# A nanobody against a response regulator receiver protein

The target, a response regulator receiver protein from Verrucomicrobiota: MTETKTNCSHPVKNSGALIYVVDDEPMLLELATVILEPQGHNIKSFRDPEVALQTYAKANPKPAVLITDYAMHTMNGMELIEQFRRIDPNQKILLVSGTVGEDIFQNAPAKPDHFLAKPYQASELIDVVASLLKQQPR

The starting nanobody: QVQLVETGGGLVQPGGSLKLSCAASGSISQIMLTGWYRQAPGKQRELVATMAINGGTRSEDSVKGRFTISRDNAKNTVYLQMNSLKPEDTAVYYCNAAHKEQINQMYWGQGTQVTVSS

This is the structural model for those sequences.
Amino acid sequence: MTETKTNCSHPVKNSGALIYVVDDEPMLLELATVILEPQGHNIKSFRDPEVALQTYAKANPKPAVLITDYAMHTMNGMELIEQFRRIDPNQKILLVSGTVGEDIFQNAPAKPDHFLAKPYQASELIDVVASLLKQQPR
Amino acid sequence: QVQLVETGGGLVQPGGSLKLSCAASGSISQIMLTGWYRQAPGKQRELVATMAINGGTRSEDSVKGRFTISRDNAKNTVYLQMNSLKPEDTAVYYCNAAHKEQINQMYWGQGTQVTVSS
């Protein structure tokens, strides 16, 4: 049996972040992974917002960015944002929606740091996540 | 625009095999992710398997080891090979695709019936 070593001369990338993605549509979770992992990020996907909350409460470290869809059947994205912000008021959150606009936040007790309307390009998701990661959490 | 047409469904005995095809009109090179869903009578549609633009695949646990997704880029076609079929696999199978320039604008086929019965 012949062993072959793979030579990699490419510079090492070391800027990845832990990102949670919550969406009850599994294809959209897979899409987020396919788009963001090549950027060096580590994606943890959740179909169930309650499972996402339970995992988040125990997580150390917490994700750098949480991405949630608005339209989920038992808990919408705004409700999920409120729950996450009770655990960590400084959590960076991206809300994605195809059915509602930014005006749903007008009286919300907790607002996302950024909103991305569906449909969007893969490059837009990459850029928004990169922008959120550059912002200092406080 | 991309149109998707599924073929290959039919009636099969338990333990049998079927190969579904999803032929795309238009260039598959703009497709970020393709997938197969199924919907059994009275049930919600569920994702079965996916294939990413880079060739990576994923399968639902209930079909892992039995179903394999593959593609032929020259024919703009994605396949679902289904082995060791069970009555629980009876459903209408749909392929879909997500375009990289409008991620949430998915294209769906009309579906093909798979019936597993003795």
């Amino acid at each position: 049996m012949t062993e072959t070593k793979t030579n990699c001369s490419h510079p090492v990338k070391n800027s990845g972040a832990l990102i949670y993605v919550v969406d009850d549509e599994p294809m959209l979770l897979e899409l987020a992974t396919v788009i963001l992992e090549p950027q060096g990020h580590n994606i943890k996907s959740f179909r169930d917002p309650e499972v996402a909350l339970q995992t988040y409460a125990k997580a150390n470290p917490k994700p750098a960015v949480l991405i949630t869809d608005y339209a989920m059947h038992t808990m919408n994205g705004m409700e999920l944002i409120e729950q996450f912000r009770r655990i960590d008021p400084n959590q960076k959150i991206l809300l994605v929606s195809g059915t509602v606009g930014e005006d749903i936040f007008q009286n919300a007790p907790a607002k996302p740091d950024h909103f991305l309307a569906k449909p969007y390009q893969a490059s837009e998701l990459i850029d928004v996540v990169a922008s959120l990661l550059k912002q200092q959490p406080r | 625009q991309v149109q998707l047409v599924e073929t290959g469904g039919g009636l099969v005995q338990p333990g049998g095999s079927l190969k579904l095809s999803c032929a795309a009109s238009g260039s598959i090179s703009q497709i970020m992710l393709t997938g197969w869903y199924r919907q059994a009578p009275g049930k919600q549609r569920e994702l079965v398997a996916t294939m990413a633009i880079n060739g990576g695949t994923r399968s639902e646990d209930s079909v892992k080891g039995r179903f394999t997704i593959s593609r032929d880029n020259a024919k703009n076609t994605v396949y679902l090979q289904m082995n060791s079929l069970k009555p629980e696999d009876t459903a209408v199978y749909y392929c879909n695709a997500a375009h990289k320039e409008q991620i949430n604008q998915m294209y769906w086929g009309q579906g093909t019936q798979v019936t597993v019965s003795s």

The target's site combines helical residues (Pro26, Met27, Leu28, Glu30, Leu31, Thr33, Val34, Ile35, Ala122) with loop residues (Glu25 and Lys118 to Gln121). Numbering is sequential along each chain rather than by an antibody scheme, and all edits are in the binder. Every structure and outcome here is computed, and none is confirmed by experiment.

## CDR1 and CDR2 against the target's helix

Q: Arg58 forms a salt bridge with the target's Glu30. What does Arg58 to Lys do?

A: Computed binding stays about level, so the starting design remains the running best. Lysine keeps the bridge, suggesting that either positive side chain serves.

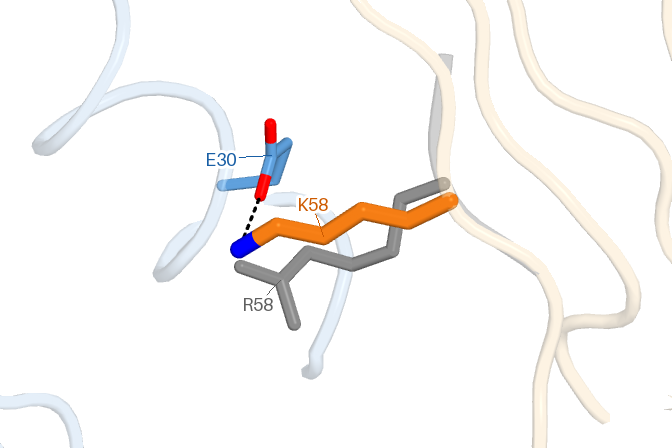
Arg58 to Lys beside target Glu30, with the old side chain gray, the new one orange and target residues blue. Only one of the repeated predictions is pictured each time, with dashes for its possible hydrogen bonds; the text goes by what most predictions agree on, which may be fewer bonds.

Q: Ala52 rests against the target's Val34. How does Ala52 to Ile fare?

A: The calculation disfavors it. Isoleucine still meets Val34, but binder Ile103 loses target Gln121. The added bulk may shift how the nanobody sits.

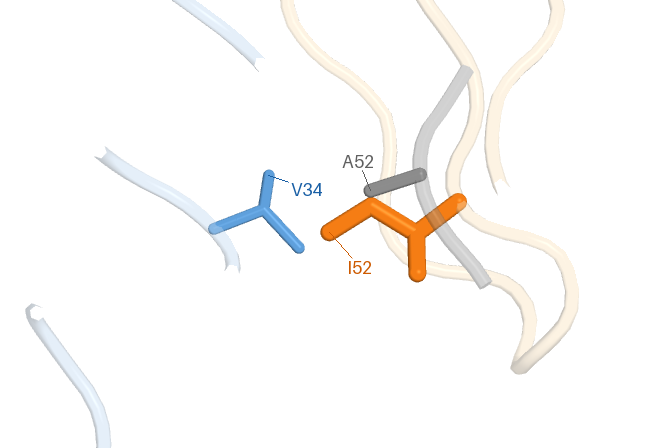
Ala52 to Ile beside target Val34.

Q: Leu33 packs against the target's Met27, Glu30 and Leu31, Thr34 grazes Met27, and Gln105 has no stable contact. What about Leu33 to Ala, Thr34 to Ile and Gln105 to Lys together?

A: This mutant is predicted to impair binding. Ala33 only skims Met27 and Leu31, the other two edits add no contacts, and binder Asn96 and Ile103 lose target Met27 and Gln121, respectively. Losing leucine's packing is a plausible cause, though the edits cannot be separated.

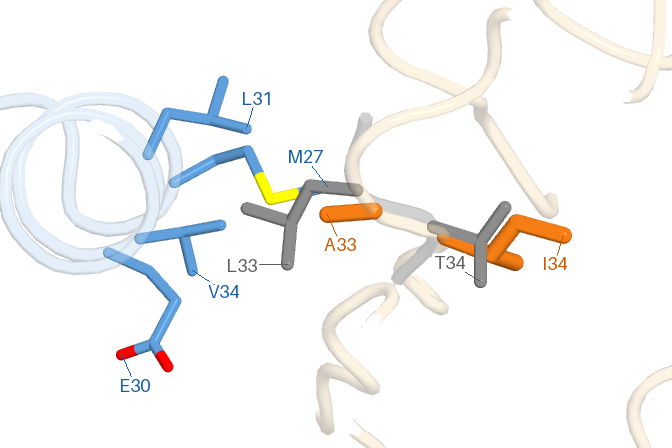
Leu33 to Ala and Thr34 to Ile near target Met27, Glu30, Leu31 and Val34.

Q: Thr50 lightly touches the target's Met27 and Glu30. What follows from Thr50 to Lys?

A: Computed binding goes down sharply, and no reliable pose emerges. Despite the nearby negative charge, there may be too little room for lysine.

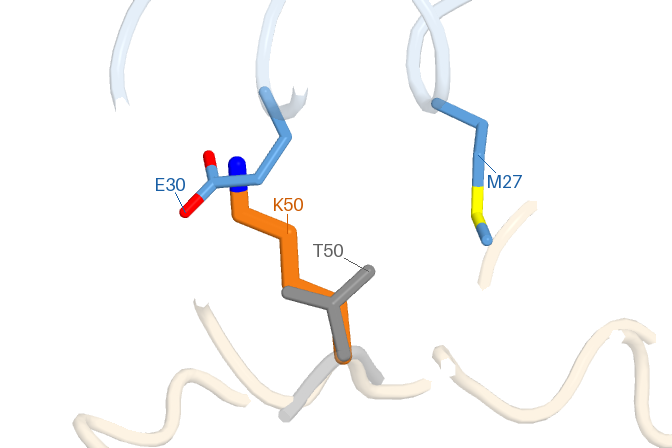
Thr50 to Lys, laid onto the earlier pose, near target Met27 and Glu30.

## Around the target's Met27 and Leu31

Q: Arg58 pairs with the target's Glu30, Ala98 contacts Leu31, and Met106 contacts Met27 and Leu28. How do Arg58 to Lys, Ala98 to Ile and Met106 to Gln combine?

A: They are expected to enhance affinity, and this mutant becomes the running best. Lys58 adds packing to its salt bridge, Ile98 reaches both Met27 and Leu31, and Gln106 keeps Met27. Binder Ile103 loses target Ile35 and its backbone hydrogen bond to Tyr120. Fuller nonpolar coverage by Ile98 could explain the gain, but no mutant isolates it.

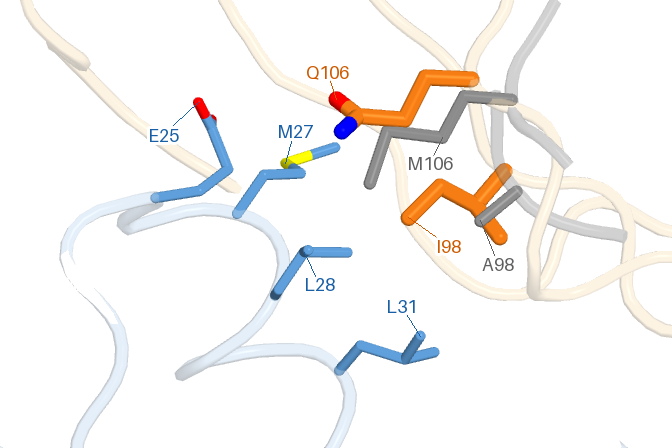
Met106 to Gln and Ala98 to Ile near target Glu25, Met27, Leu28 and Leu31.

Q: Ile103 lies against the target's Leu31, Tyr120, Gln121 and Ala122. What happens with Ile103 to Val?

A: Computed binding goes down. Valine keeps those neighbors and even regains Ile35 and the Tyr120 backbone bond, so the contacts do not explain the drop. It may fill the space less completely.

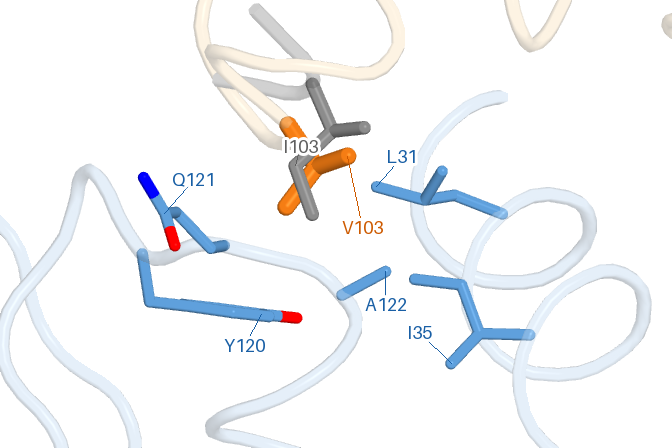
Ile103 to Val among target Leu31, Ile35, Tyr120, Gln121 and Ala122.

Q: Gln106 touches the target's Met27. What is the effect of Gln106 to Leu?

A: It is expected to reduce affinity. Leucine still touches Met27 and backbone bonds to target Tyr120 and Ala122 appear, but binder Tyr37 loses target Pro26. A branched nonpolar group may sit poorly near the target's charged Glu25.

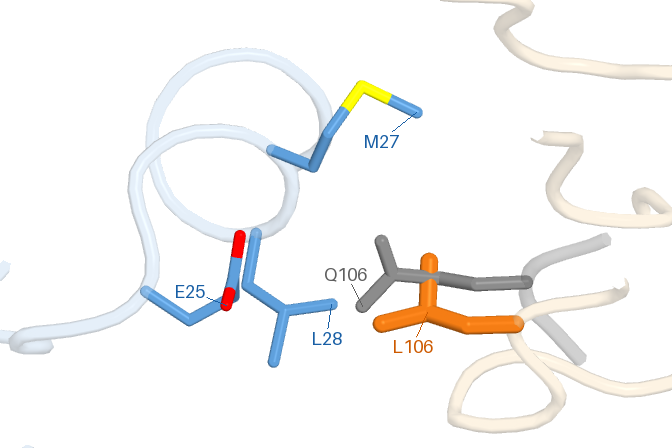
Gln106 to Leu near target Glu25, Met27 and Leu28.

Q: Leu33 spans the target's Met27, Glu30 and Leu31. What does its isomer do in Leu33 to Ile?

A: The edit is disfavored by the calculation. Ile33 loses Leu31, although binder Thr50 now packs against Met27. Branching closer to the backbone probably fits this surface less well.

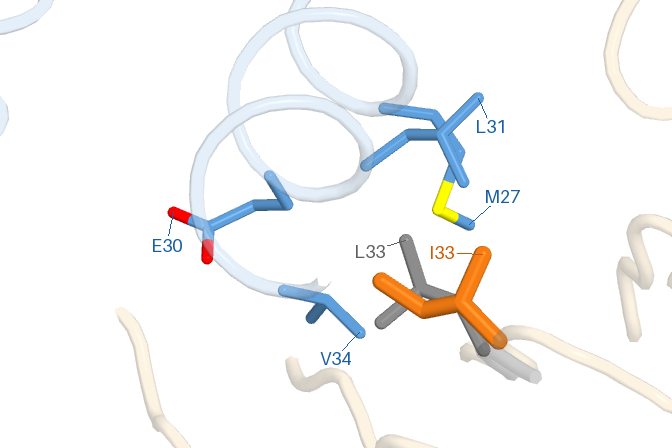
Leu33 to Ile near target Met27, Glu30, Leu31 and Val34.

## CDR3 and the target's loops

Q: Asn104 contacts the target's Pro119 and hydrogen-bonds to the Tyr120 backbone. What comes of Asn104 to Gly?

A: It is predicted to improve binding and joins the running best. Glycine only brushes target Leu28 and Lys118, and binder Tyr37 loses some contacts. However, binder Ile103 regains target Ile35 and its Tyr120 backbone bond, while Lys100 bonds to the backbone of target Ala122. Glycine's flexibility may let CDR3 settle against the target.

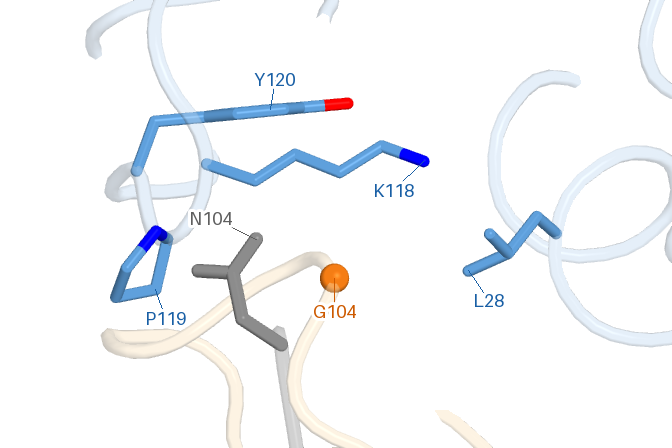
Asn104 to Gly near target Leu28, Lys118, Pro119 and Tyr120.

Q: Glu101 leans on the target's Gln121. How does Glu101 to Ile compare?

A: The calculation disfavors this mutant. Gln121 stays in contact, but binder Ile103 loses target Ala122. A polar side chain may better suit this polar neighbor.

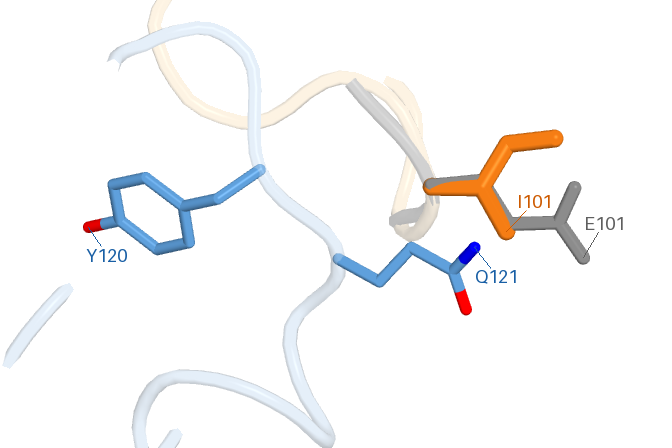
Glu101 to Ile near target Tyr120 and Gln121.

Q: Lys100 makes a backbone hydrogen bond with the target's Ala122. What does Lys100 to Leu change?

A: Computed binding falls. The bond survives, and binder Tyr37 gains one to the backbone of target Met27, so the contacts offer no explanation. Leucine may simply be left exposed to water.

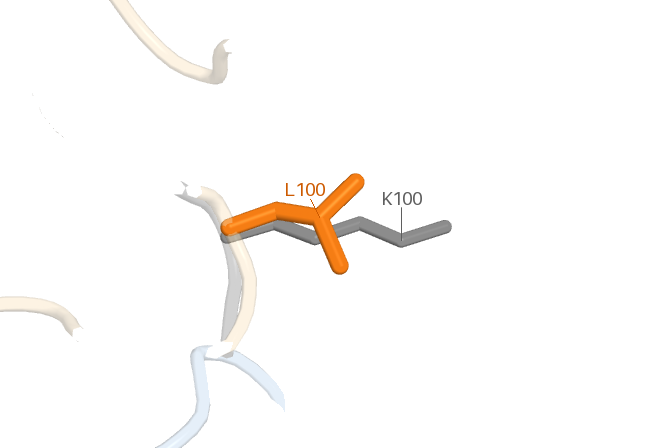
Lys100 to Leu, with no target residue close enough to draw.

Q: Gln106 now lies against the target's Glu25. What about Gln106 to Asn?

A: Predicted binding hardly moves, and Gln106 stays. The shorter amide has no lasting contact, and binder Ile103 loses target Ile35. Gln106's own contact seems to contribute little.

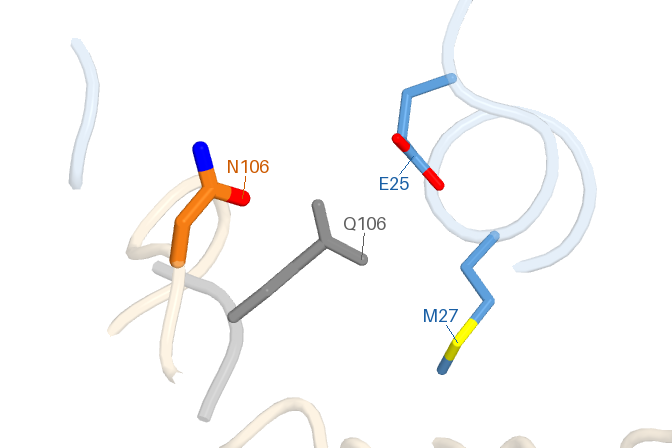
Gln106 to Asn near target Glu25 and Met27.

## The nonpolar patch and its rim

Q: Leu33 still covers the target's Met27, Glu30 and Leu31. What results from Leu33 to Asp?

A: It is predicted to impair binding severely, leaving no trustworthy pose. Aspartate would likely bury a charge against nonpolar residues while repelling Glu30.

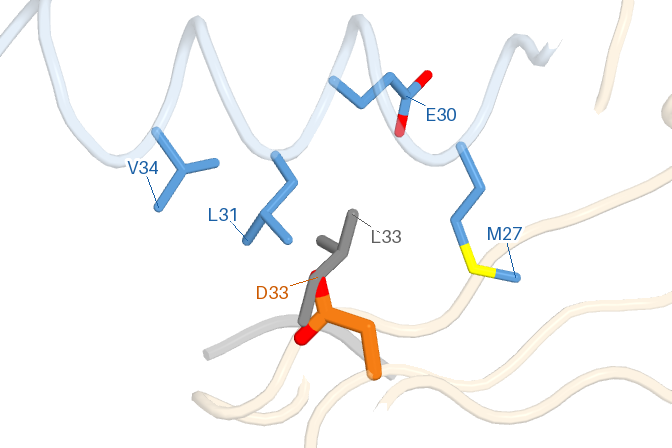
Leu33 to Asp near target Met27, Glu30, Leu31 and Val34.

Q: Ile103 contacts the target's Leu31, Ile35, Tyr120 and Ala122, with a backbone bond to Tyr120. How does Ile103 to Leu fare?

A: The calculation favors it, making this mutant the running best. Leucine keeps all these contacts and adds Gln121. Binder Glu101 gains a hydrogen bond to Gln121, and Tyr37 engages target Glu25 and Met27 further, though Lys100 loses its bond to Ala122. Leucine's more distant branch probably fills this hollow better.

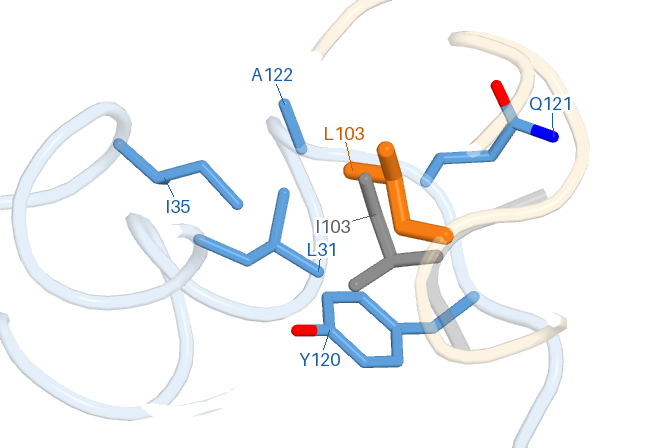
Ile103 to Leu among target Leu31, Ile35, Tyr120, Gln121 and Ala122.

Q: Thr34 makes only glancing contact with the target's Met27. What does Thr34 to Gly do?

A: Computed binding is essentially unchanged, and threonine stays. Glycine also grazes Met27, while binder Thr50 loses target Glu30. The side chain at 34 appears to matter little.

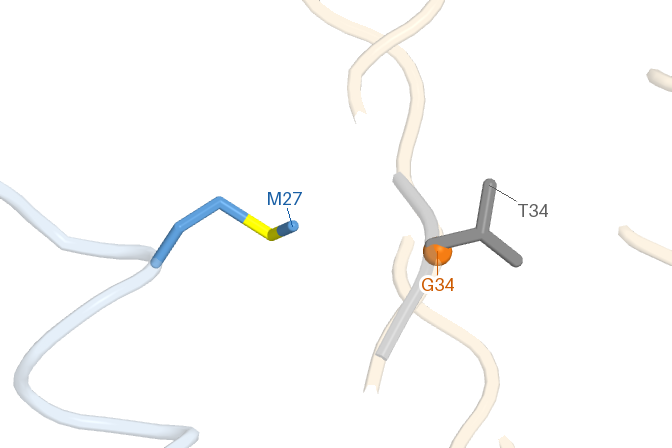
Thr34 to Gly beside target Met27.

Q: Thr34 skims the target's Met27, Lys100 its Gln121, and Gln102 its Pro119 and Tyr120. What about Thr34 to Phe, Lys100 to Thr and Gln102 to Trp together?

A: Expected affinity is about the same, and the edits are not kept. Trp102 packs against Pro119, Phe34 and Thr100 remain marginal, and binder Leu103 loses target Ile35. These positions may be tolerant, or their effects may cancel.

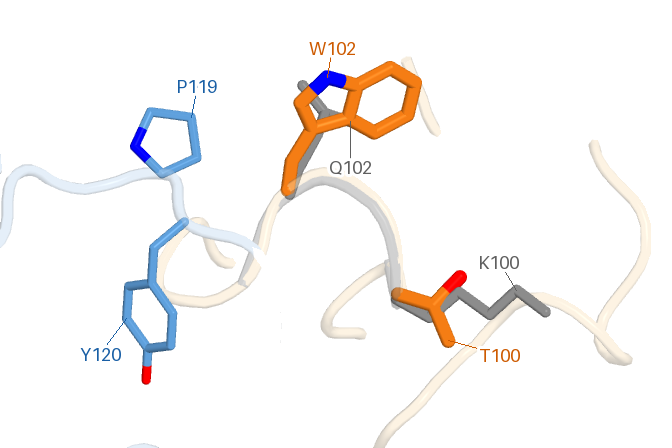
Gln102 to Trp and Lys100 to Thr near target Pro119 and Tyr120.

Q: Leu103 reaches the target's Leu31, Ile35, Tyr120, Gln121 and Ala122. What happens with Leu103 to Val?

A: The edit is expected to reduce affinity. Valine loses Gln121, and binder Tyr37 and Thr50 shed contacts, although Lys100 regains its bond to target Ala122. Again, valine seems too small.

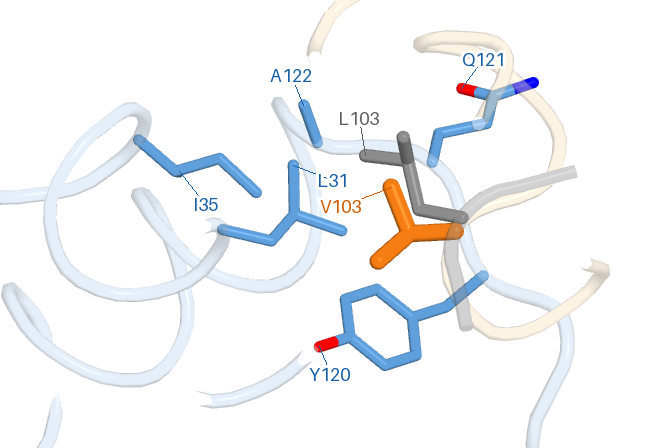
Leu103 to Val among target Leu31, Ile35, Tyr120, Gln121 and Ala122.

## The complete interface

The best design carries Arg58 to Lys, Ala98 to Ile, Ile103 to Leu, Asn104 to Gly and Met106 to Gln. It is predicted to bind far better than the start, with a confidently modelled interface.

Its sequence: QVQLVETGGGLVQPGGSLKLSCAASGSISQIMLTGWYRQAPGKQRELVATMAINGGTKSEDSVKGRFTISRDNAKNTVYLQMNSLKPEDTAVYYCNAIHKEQLGQQYWGQGTQVTVSS

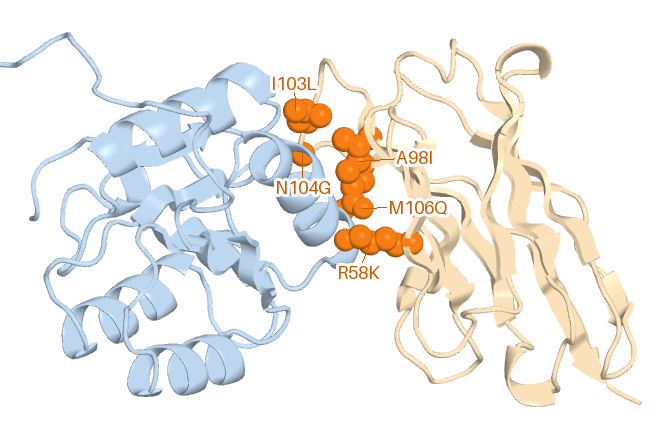
The final complex, with the target pale blue, the binder pale orange and changed side chains as orange spheres.

Q: What does this target want from a binder?

A: The predictions favor well-fitted nonpolar side chains over the target's Met27, Leu31 and Ile35. Leucine does best among those tried at binder positions 33 and 103, and Ile98 covers the same patch, though its separate contribution is unknown. Gly104 is favored, apparently helping CDR3 pair with the backbone of target Tyr120. The binder's framework Tyr37 and Leu47 cover target Pro26 and Met27, and either Lys or Arg at binder position 58 pairs with target Glu30.

Elsewhere in the binder, the predictions favor small residues at 50 and 52 and polar ones at 100, 101 and 106, while 34 seems tolerant. They argue most strongly against Asp at 33 and Lys at 50, and also against Ile at 33 or 52, Val at 103, and the nonpolar swaps tried at the rim.